# Fitting a helical minibinder to an ABM domain

A site built from both helices and strands poses a mixed chemical problem. A binder has to cover nonpolar side chains while providing partners for any backbone groups and charges that it takes out of water. The target here, an ABM domain-containing protein from an unclassified Paenibacillus, presented such a site to a 72-residue minibinder.

Target sequence: MMEQMTDMKSQENEVLELVMFRLKADTDPKQFIAAAGILEQLLANQIPGFVRRSLLCTEDGTSWTDLISWKDMQSAVSALKQLPATVEFKNFASMIDPQDMVMRHLIPAQKWGTES

Starting binder: MNAEEIEREVRRIFRREGAEDDALFFYFMSYVSLFRYLGLSPEEARELRRELSEEFPEADPIFARIEELLQQ

All structures and binding effects described here were predicted by computation, and none was measured in a laboratory.

The binder's second helix ran through the middle of the interface, flanked by its first and third helices. Every mutation was made in the binder, and each variant was built from and compared with the best design so far.

## The third helix and the loops

The combination A19T, Y27L and L48Q was predicted to be strongly deleterious. In the binder's third helix, Leu48 had rested against target Val77, Leu80 and Lys81, whereas glutamine reached only Val77. Leucine at 27 kept the tyrosine's partners, target Leu80 and Pro84, and Thr19, in a loop, met target Ser94. Poorer nonpolar coverage at 48 was a plausible cause, although the mutations were not separated.

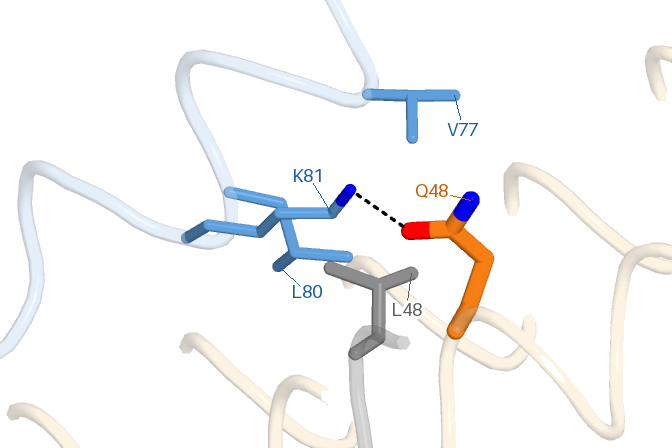
L48Q beside target Val77, Leu80 and Lys81, with the old side chain in gray, the new one in orange and the target's residues in blue. Here and below, any dashes link polar atoms that lie close in one sampled model; the text follows the consensus of the predictions, so the two can differ.

A19R with E51Y was predicted to be deleterious. Arg19 found no lasting partner, and Tyr51 lay against target Lys81 as the glutamate had. Removing a negative charge beside that lysine may have been the cost.

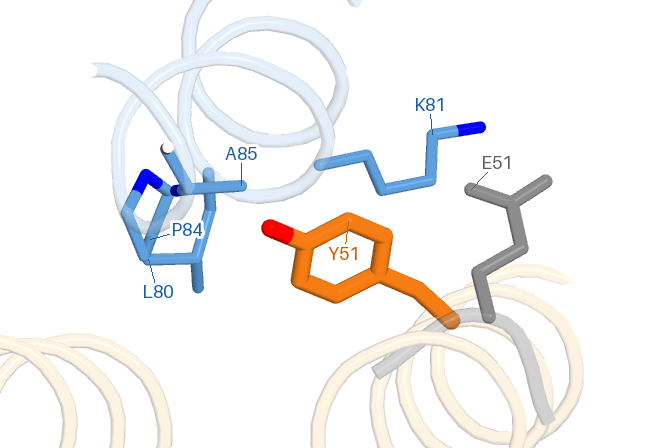
E51Y with target Leu80, Lys81, Pro84 and Ala85.

For L40E with E51R, the predicted effect was strongly deleterious. The binder could no longer be placed reliably, so the explanation rested on the old contacts. Loop residue Leu40 had covered target Met73, a poor partner for a carboxylate, and arginine at 51 could have repelled target Lys81. The starting design remained the best design so far.

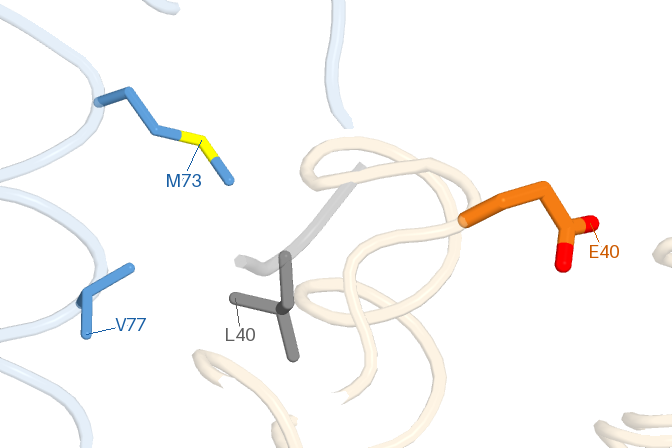
L40E near target Met73 and Val77, with the variant laid onto the earlier design's pose.

## The middle of the central helix

S33L with L40P was predicted to be strongly deleterious, and the binding geometry became uncertain. Binder Ser33 had touched target Met103 and hydrogen-bonded to both the backbone and side chain of target His105. A leucine side chain cannot form those bonds, while proline could have reshaped the loop over target Met73.

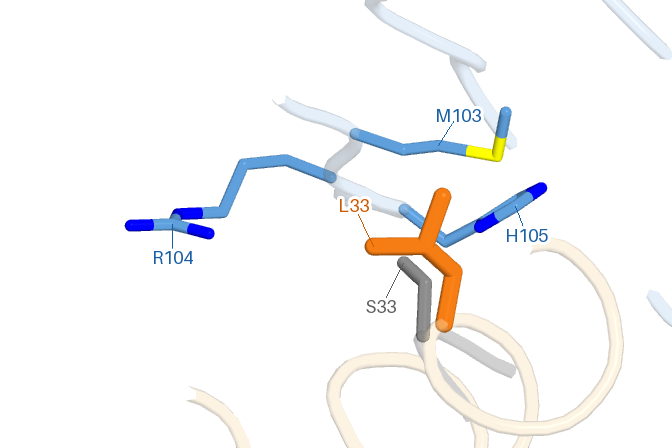
S33L beside target Met103, Arg104 and His105, with the variant superimposed on the earlier design's pose.

Pairing S33V with L48E was also predicted to be strongly deleterious, with no dependable model of the complex. Valine is closer to serine in size but still lacks its hydroxyl. Glutamate at 48 would, in addition, have brought a charge to target Val77 and Leu80.

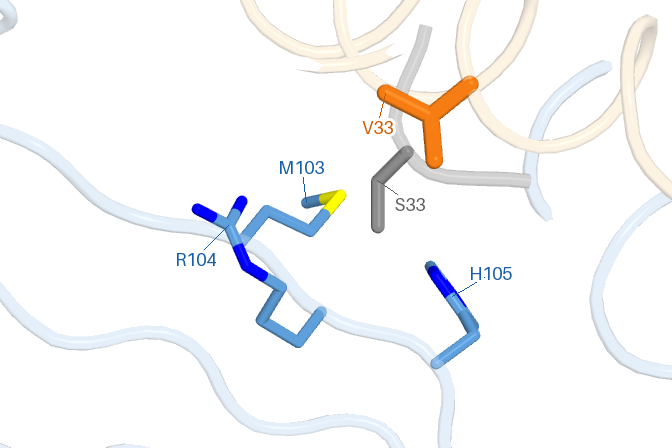
S33V with target Met103, Arg104 and His105.

The variant carrying L34Q and Y37W was predicted to be strongly deleterious, and its placement was unresolved. Binder Leu34 had lain against target Met73 and His105, and Tyr37 had hydrogen-bonded to target Arg104. Glutamine made the first position polar and tryptophan removed the hydroxyl from the second; either could have mattered.

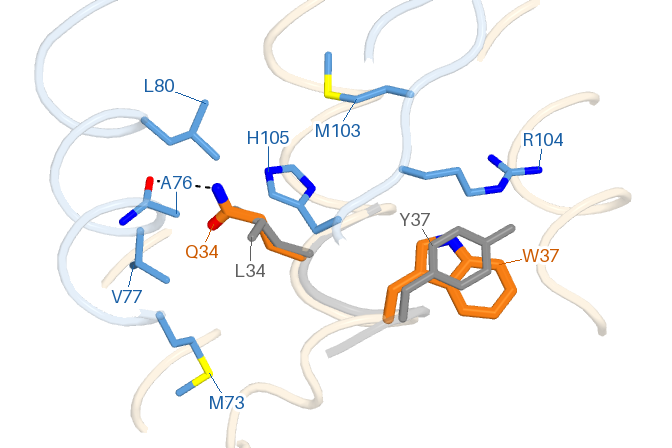
L34Q and Y37W among target Met73, Ala76, Val77, Leu80, Met103, Arg104 and His105.

Y27L with S30W had a strongly deleterious predicted effect. Binder Ser30 had sat against target Leu80 and Met103. Tryptophan kept these partners, reached Ala79, Leu83 and Phe89, and hydrogen-bonded to Glu17, while Leu27 retained the tyrosine's contacts. However, binder Phe26 lost target Phe92, and binder Leu52 lost target Pro84. The large ring may have displaced its neighbors, and its extra contacts did not add up to a better design.

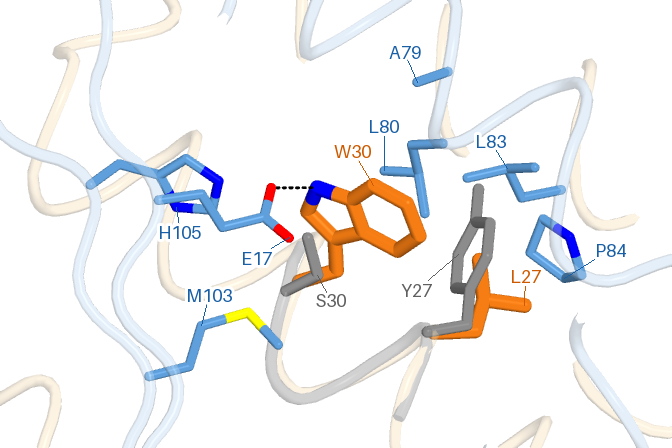
S30W and Y27L with target Glu17, Ala79, Leu80, Leu83, Pro84, Met103 and His105.

Together, L34F and L40K were predicted to be strongly deleterious, leaving no trustworthy binding arrangement. Both replaced leucines that had covered target Met73. The rigid ring may have fitted poorly at 34, or the charge at 40 may have been unsuited to methionine.

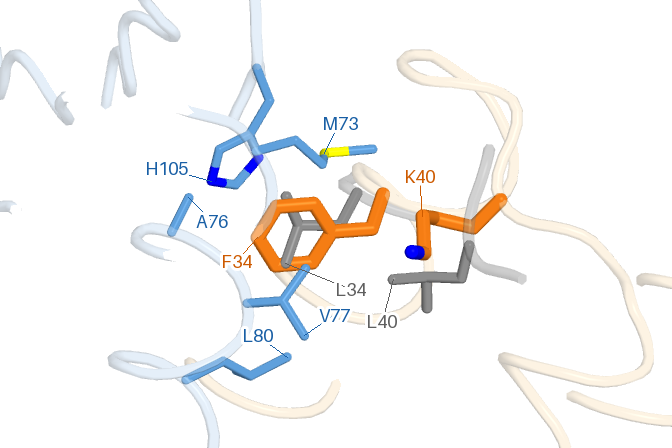
L34F and L40K near target Met73, Ala76, Val77, Leu80 and His105.

F25L, S33M and L34Q formed another combination predicted to be strongly deleterious, again without a reliable position on the target. Binder Phe25 had covered target Pro98 and Met101. Its replacement could not be judged separately, because the variant also removed the hydroxyl at 33 and made 34 polar. None of these mutations was carried forward.

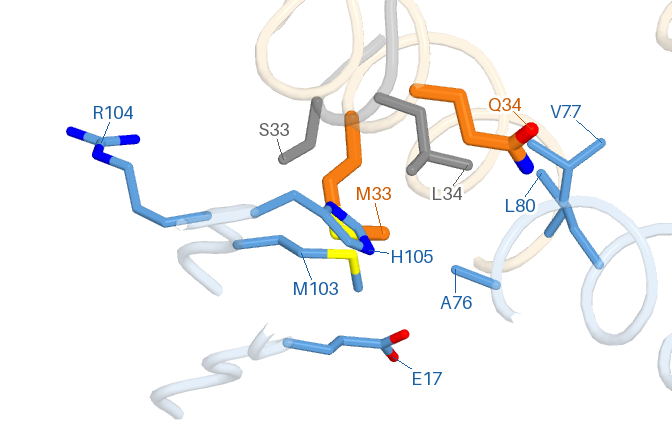
L34Q and S33M near target Glu17, Leu80, Met103 and His105, with the variant overlaid on the earlier design's pose.

## The nonpolar surfaces along the central helix

E7D, F26H and S30D were jointly predicted to be strongly deleterious, and the complex was poorly defined. Binder Phe26 had occupied a hydrophobic patch that included target Val19, Phe89, Phe92, Ile96, Met101 and Met103. Histidine there and aspartate at 30 would have put polar groups against nonpolar surface. In the first helix, shortening Glu7 might also have strained its salt bridge to target Arg104.

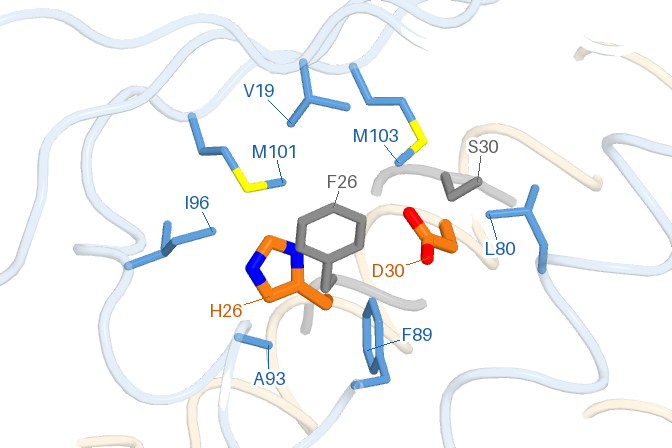
F26H and S30D with target Val19, Leu80, Phe89, Ala93, Ile96, Met101 and Met103.

Y27L with L34K was predicted to be strongly deleterious. Lys34 formed a salt bridge to target Glu17, hydrogen-bonded to His105 and lay along Ala76, Val77 and Leu80, but gave up Met73. These bonds may not have repaid the cost of taking a charge out of water. Leu27 again kept its partners, though its own effect remained unknown, and the starting design stood.

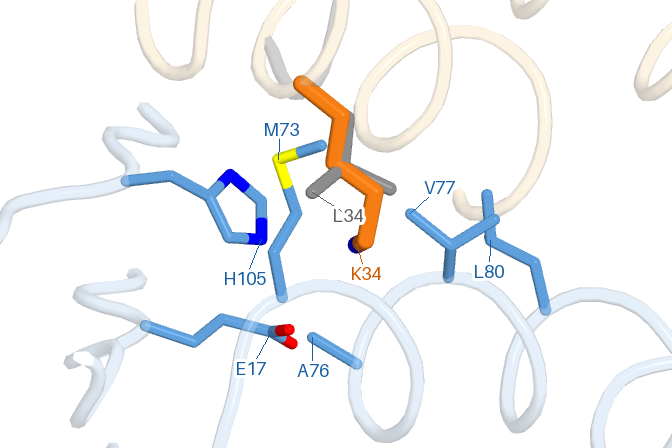
L34K among target Glu17, Met73, Ala76, Val77, Leu80 and His105.

F26M with Y27T was predicted to be beneficial. Met26 kept target Phe89, Ala93, Ile96 and Met101 but relinquished Val19, Phe92 and Met103, while Thr27 still touched target Leu80 and Pro84. Elsewhere, binder Glu51 gained a salt bridge to target Lys81, and binder Phe56 reached target Ala85. That bridge had also appeared in deleterious variants, so it was not a sufficient explanation. Replacing adjacent rings with smaller side chains may have let the helix settle more comfortably. Both mutations were kept in the new best design so far.

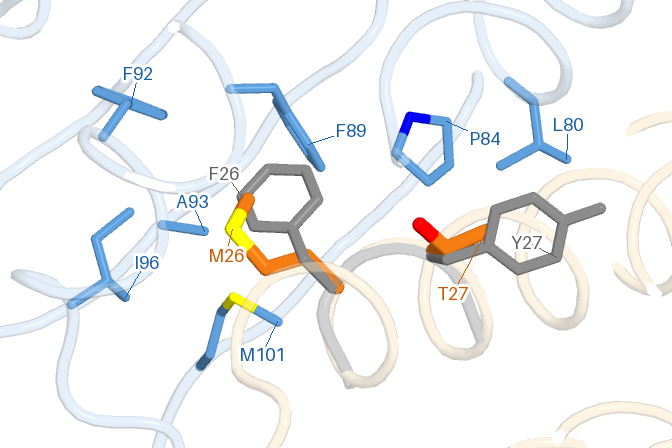
F26M and Y27T against target Leu80, Pro84, Phe89, Phe92, Ala93, Ile96 and Met101.

## The strand edge and the polar rim

A3E with D22S was predicted to be strongly deleterious. Neither alanine nor glutamate at 3, in the first helix, held a steady contact. At the start of the central helix, Asp22 had formed a salt bridge to target Lys24 and touched Ala93 and Ser94. Serine offered hydrogen bonds to Lys24 and the Ile96 backbone instead, which may have been a poor exchange for the charge pair.

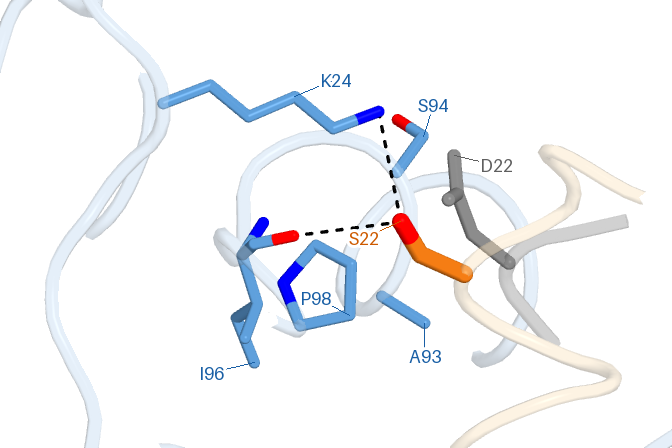
D22S with target Lys24, Ala93, Ser94, Ile96 and Pro98.

The prediction for E20G with Y37Q was strongly deleterious. Gln37 stayed against target Arg104 and traded the tyrosine's hydrogen bond to it for one to the target's His105 backbone. Loop position 20 had no persistent contact before or after. The contacts did not explain so large a penalty, although glycine could have loosened the loop leading into the central helix.

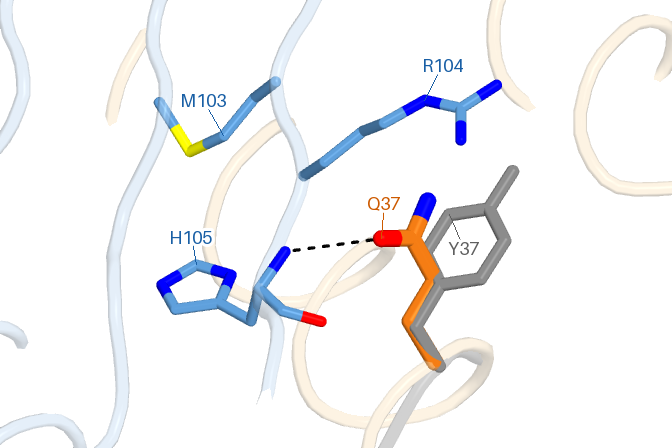
Y37Q beside target Met103, Arg104 and His105.

A3E with E55T was predicted to be deleterious, even though Glu3 now formed a salt bridge to target Arg104. In the third helix, Glu55 had rested on target Ala85, which threonine only grazed. Threonine's shorter reach and lower helix propensity were possible causes.

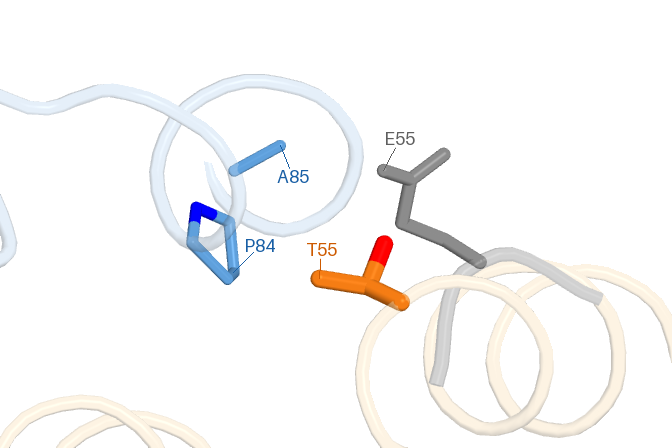
E55T near target Pro84 and Ala85.

S33N with L38G was likewise predicted to be deleterious. Asn33 still touched target Met103 but lost the serine's hydrogen bonds to Met103 and His105, suggesting that polarity needed the appropriate geometry. Glycine gave up Leu38's contacts with target Val15, Met73, His105 and Leu106. The best design so far still carried only F26M and Y27T.

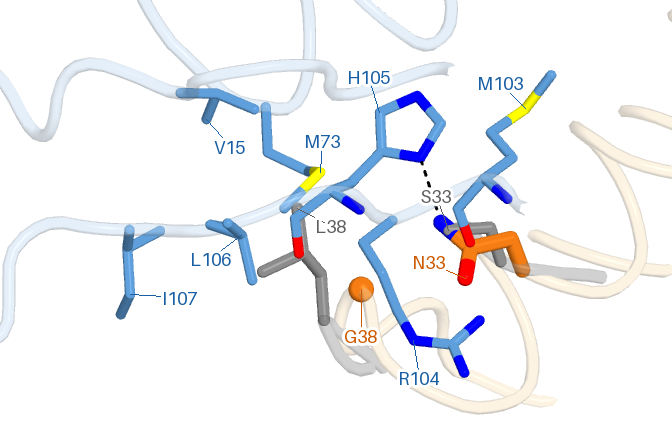
S33N and L38G with target Val15, Met73, Met103, Arg104, His105, Leu106 and Ile107.

The combination A3E, F25L and Y37Q was predicted to be beneficial. Glu3 lay against target Arg104, Leu25 kept target Pro98 while releasing Met101, and Gln37 again bonded to the target's His105 backbone. Binder Glu7 also gained a hydrogen bond to the backbone of target Met103. Better pairing with this strand may have helped, but no mutation could take sole credit, and each had appeared in a deleterious combination. Because Gln37 made the same contacts as before, E20G became the likelier source of that earlier penalty. All three mutations were carried forward.

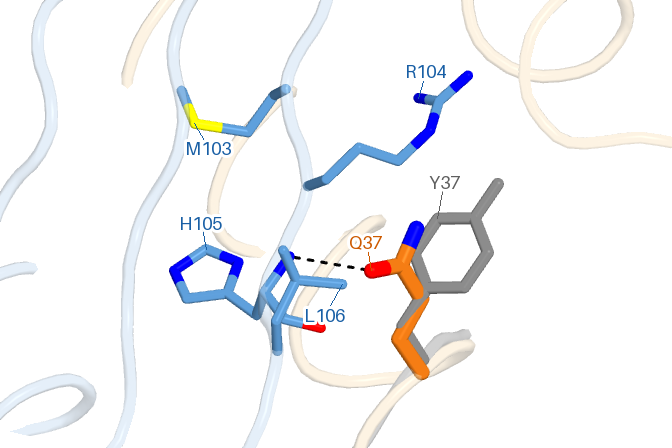
Y37Q alongside target Met103, Arg104, His105 and Leu106.

E7N with D22S was predicted to be deleterious. Asn7 kept the bond to the target's Met103 backbone and touched Val102, but lost the salt bridge to Arg104. Ser22 bonded to the target's Ile96 backbone and lost the bridge to Lys24. Neutralizing acids that faced basic target residues probably outweighed the new contacts, and neither mutation was kept.

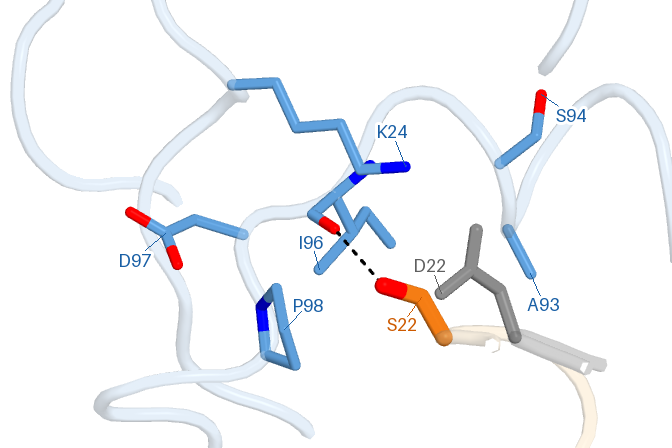
D22S near target Lys24, Ala93, Ser94, Ile96, Asp97 and Pro98.

## The complete interface

The best design overall carried A3E, F25L, F26M, Y27T and Y37Q. Its interface was modeled with confidence, and it was predicted to be a large improvement on the start.

Final binder: MNEEEIEREVRRIFRREGAEDDALLMTFMSYVSLFRQLGLSPEEARELRRELSEEFPEADPIFARIEELLQQ

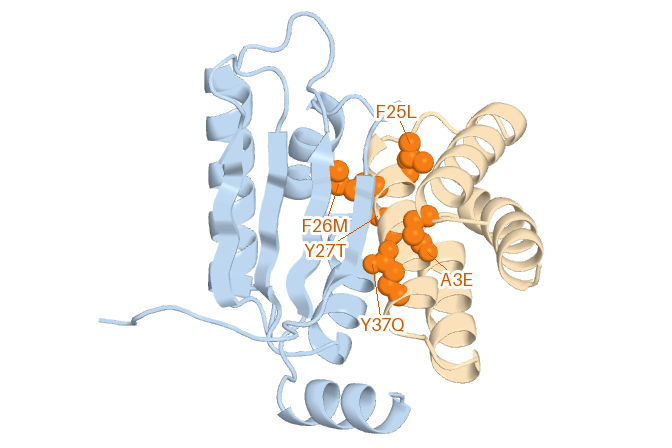
The whole final complex, with the target in pale blue, the binder in pale orange and the side chains that differ from the start as orange spheres.

Because mutations were always tested in groups, the preferences at individual positions were inferences. The predictions favored a central helix with side chains of moderate size: leucine at 25 against target Pro98, methionine at 26 against target Phe89, Ile96 and Met101, and threonine at 27 against target Leu80 and Pro84. They favored keeping serine at 30, beside target Met103, and leucines at 34, 38, 40 and 48 over the surface formed by target Val15, Met73, Val77, Leu80 and His105.

Along the target's strand and the adjoining loop, the favored design supplied hydrogen bonds to the backbone from binder Glu7, Arg11, Ser33 and Gln37. At the rim, binder Glu7, Asp22 and Glu51 paired with target Arg104, Lys24 and Lys81, respectively. The predictions disfavored combinations that replaced Ser33, put bulk or charge at 30, exchanged the interface leucines for polar or charged residues, or removed those acids, even when new contacts appeared in return.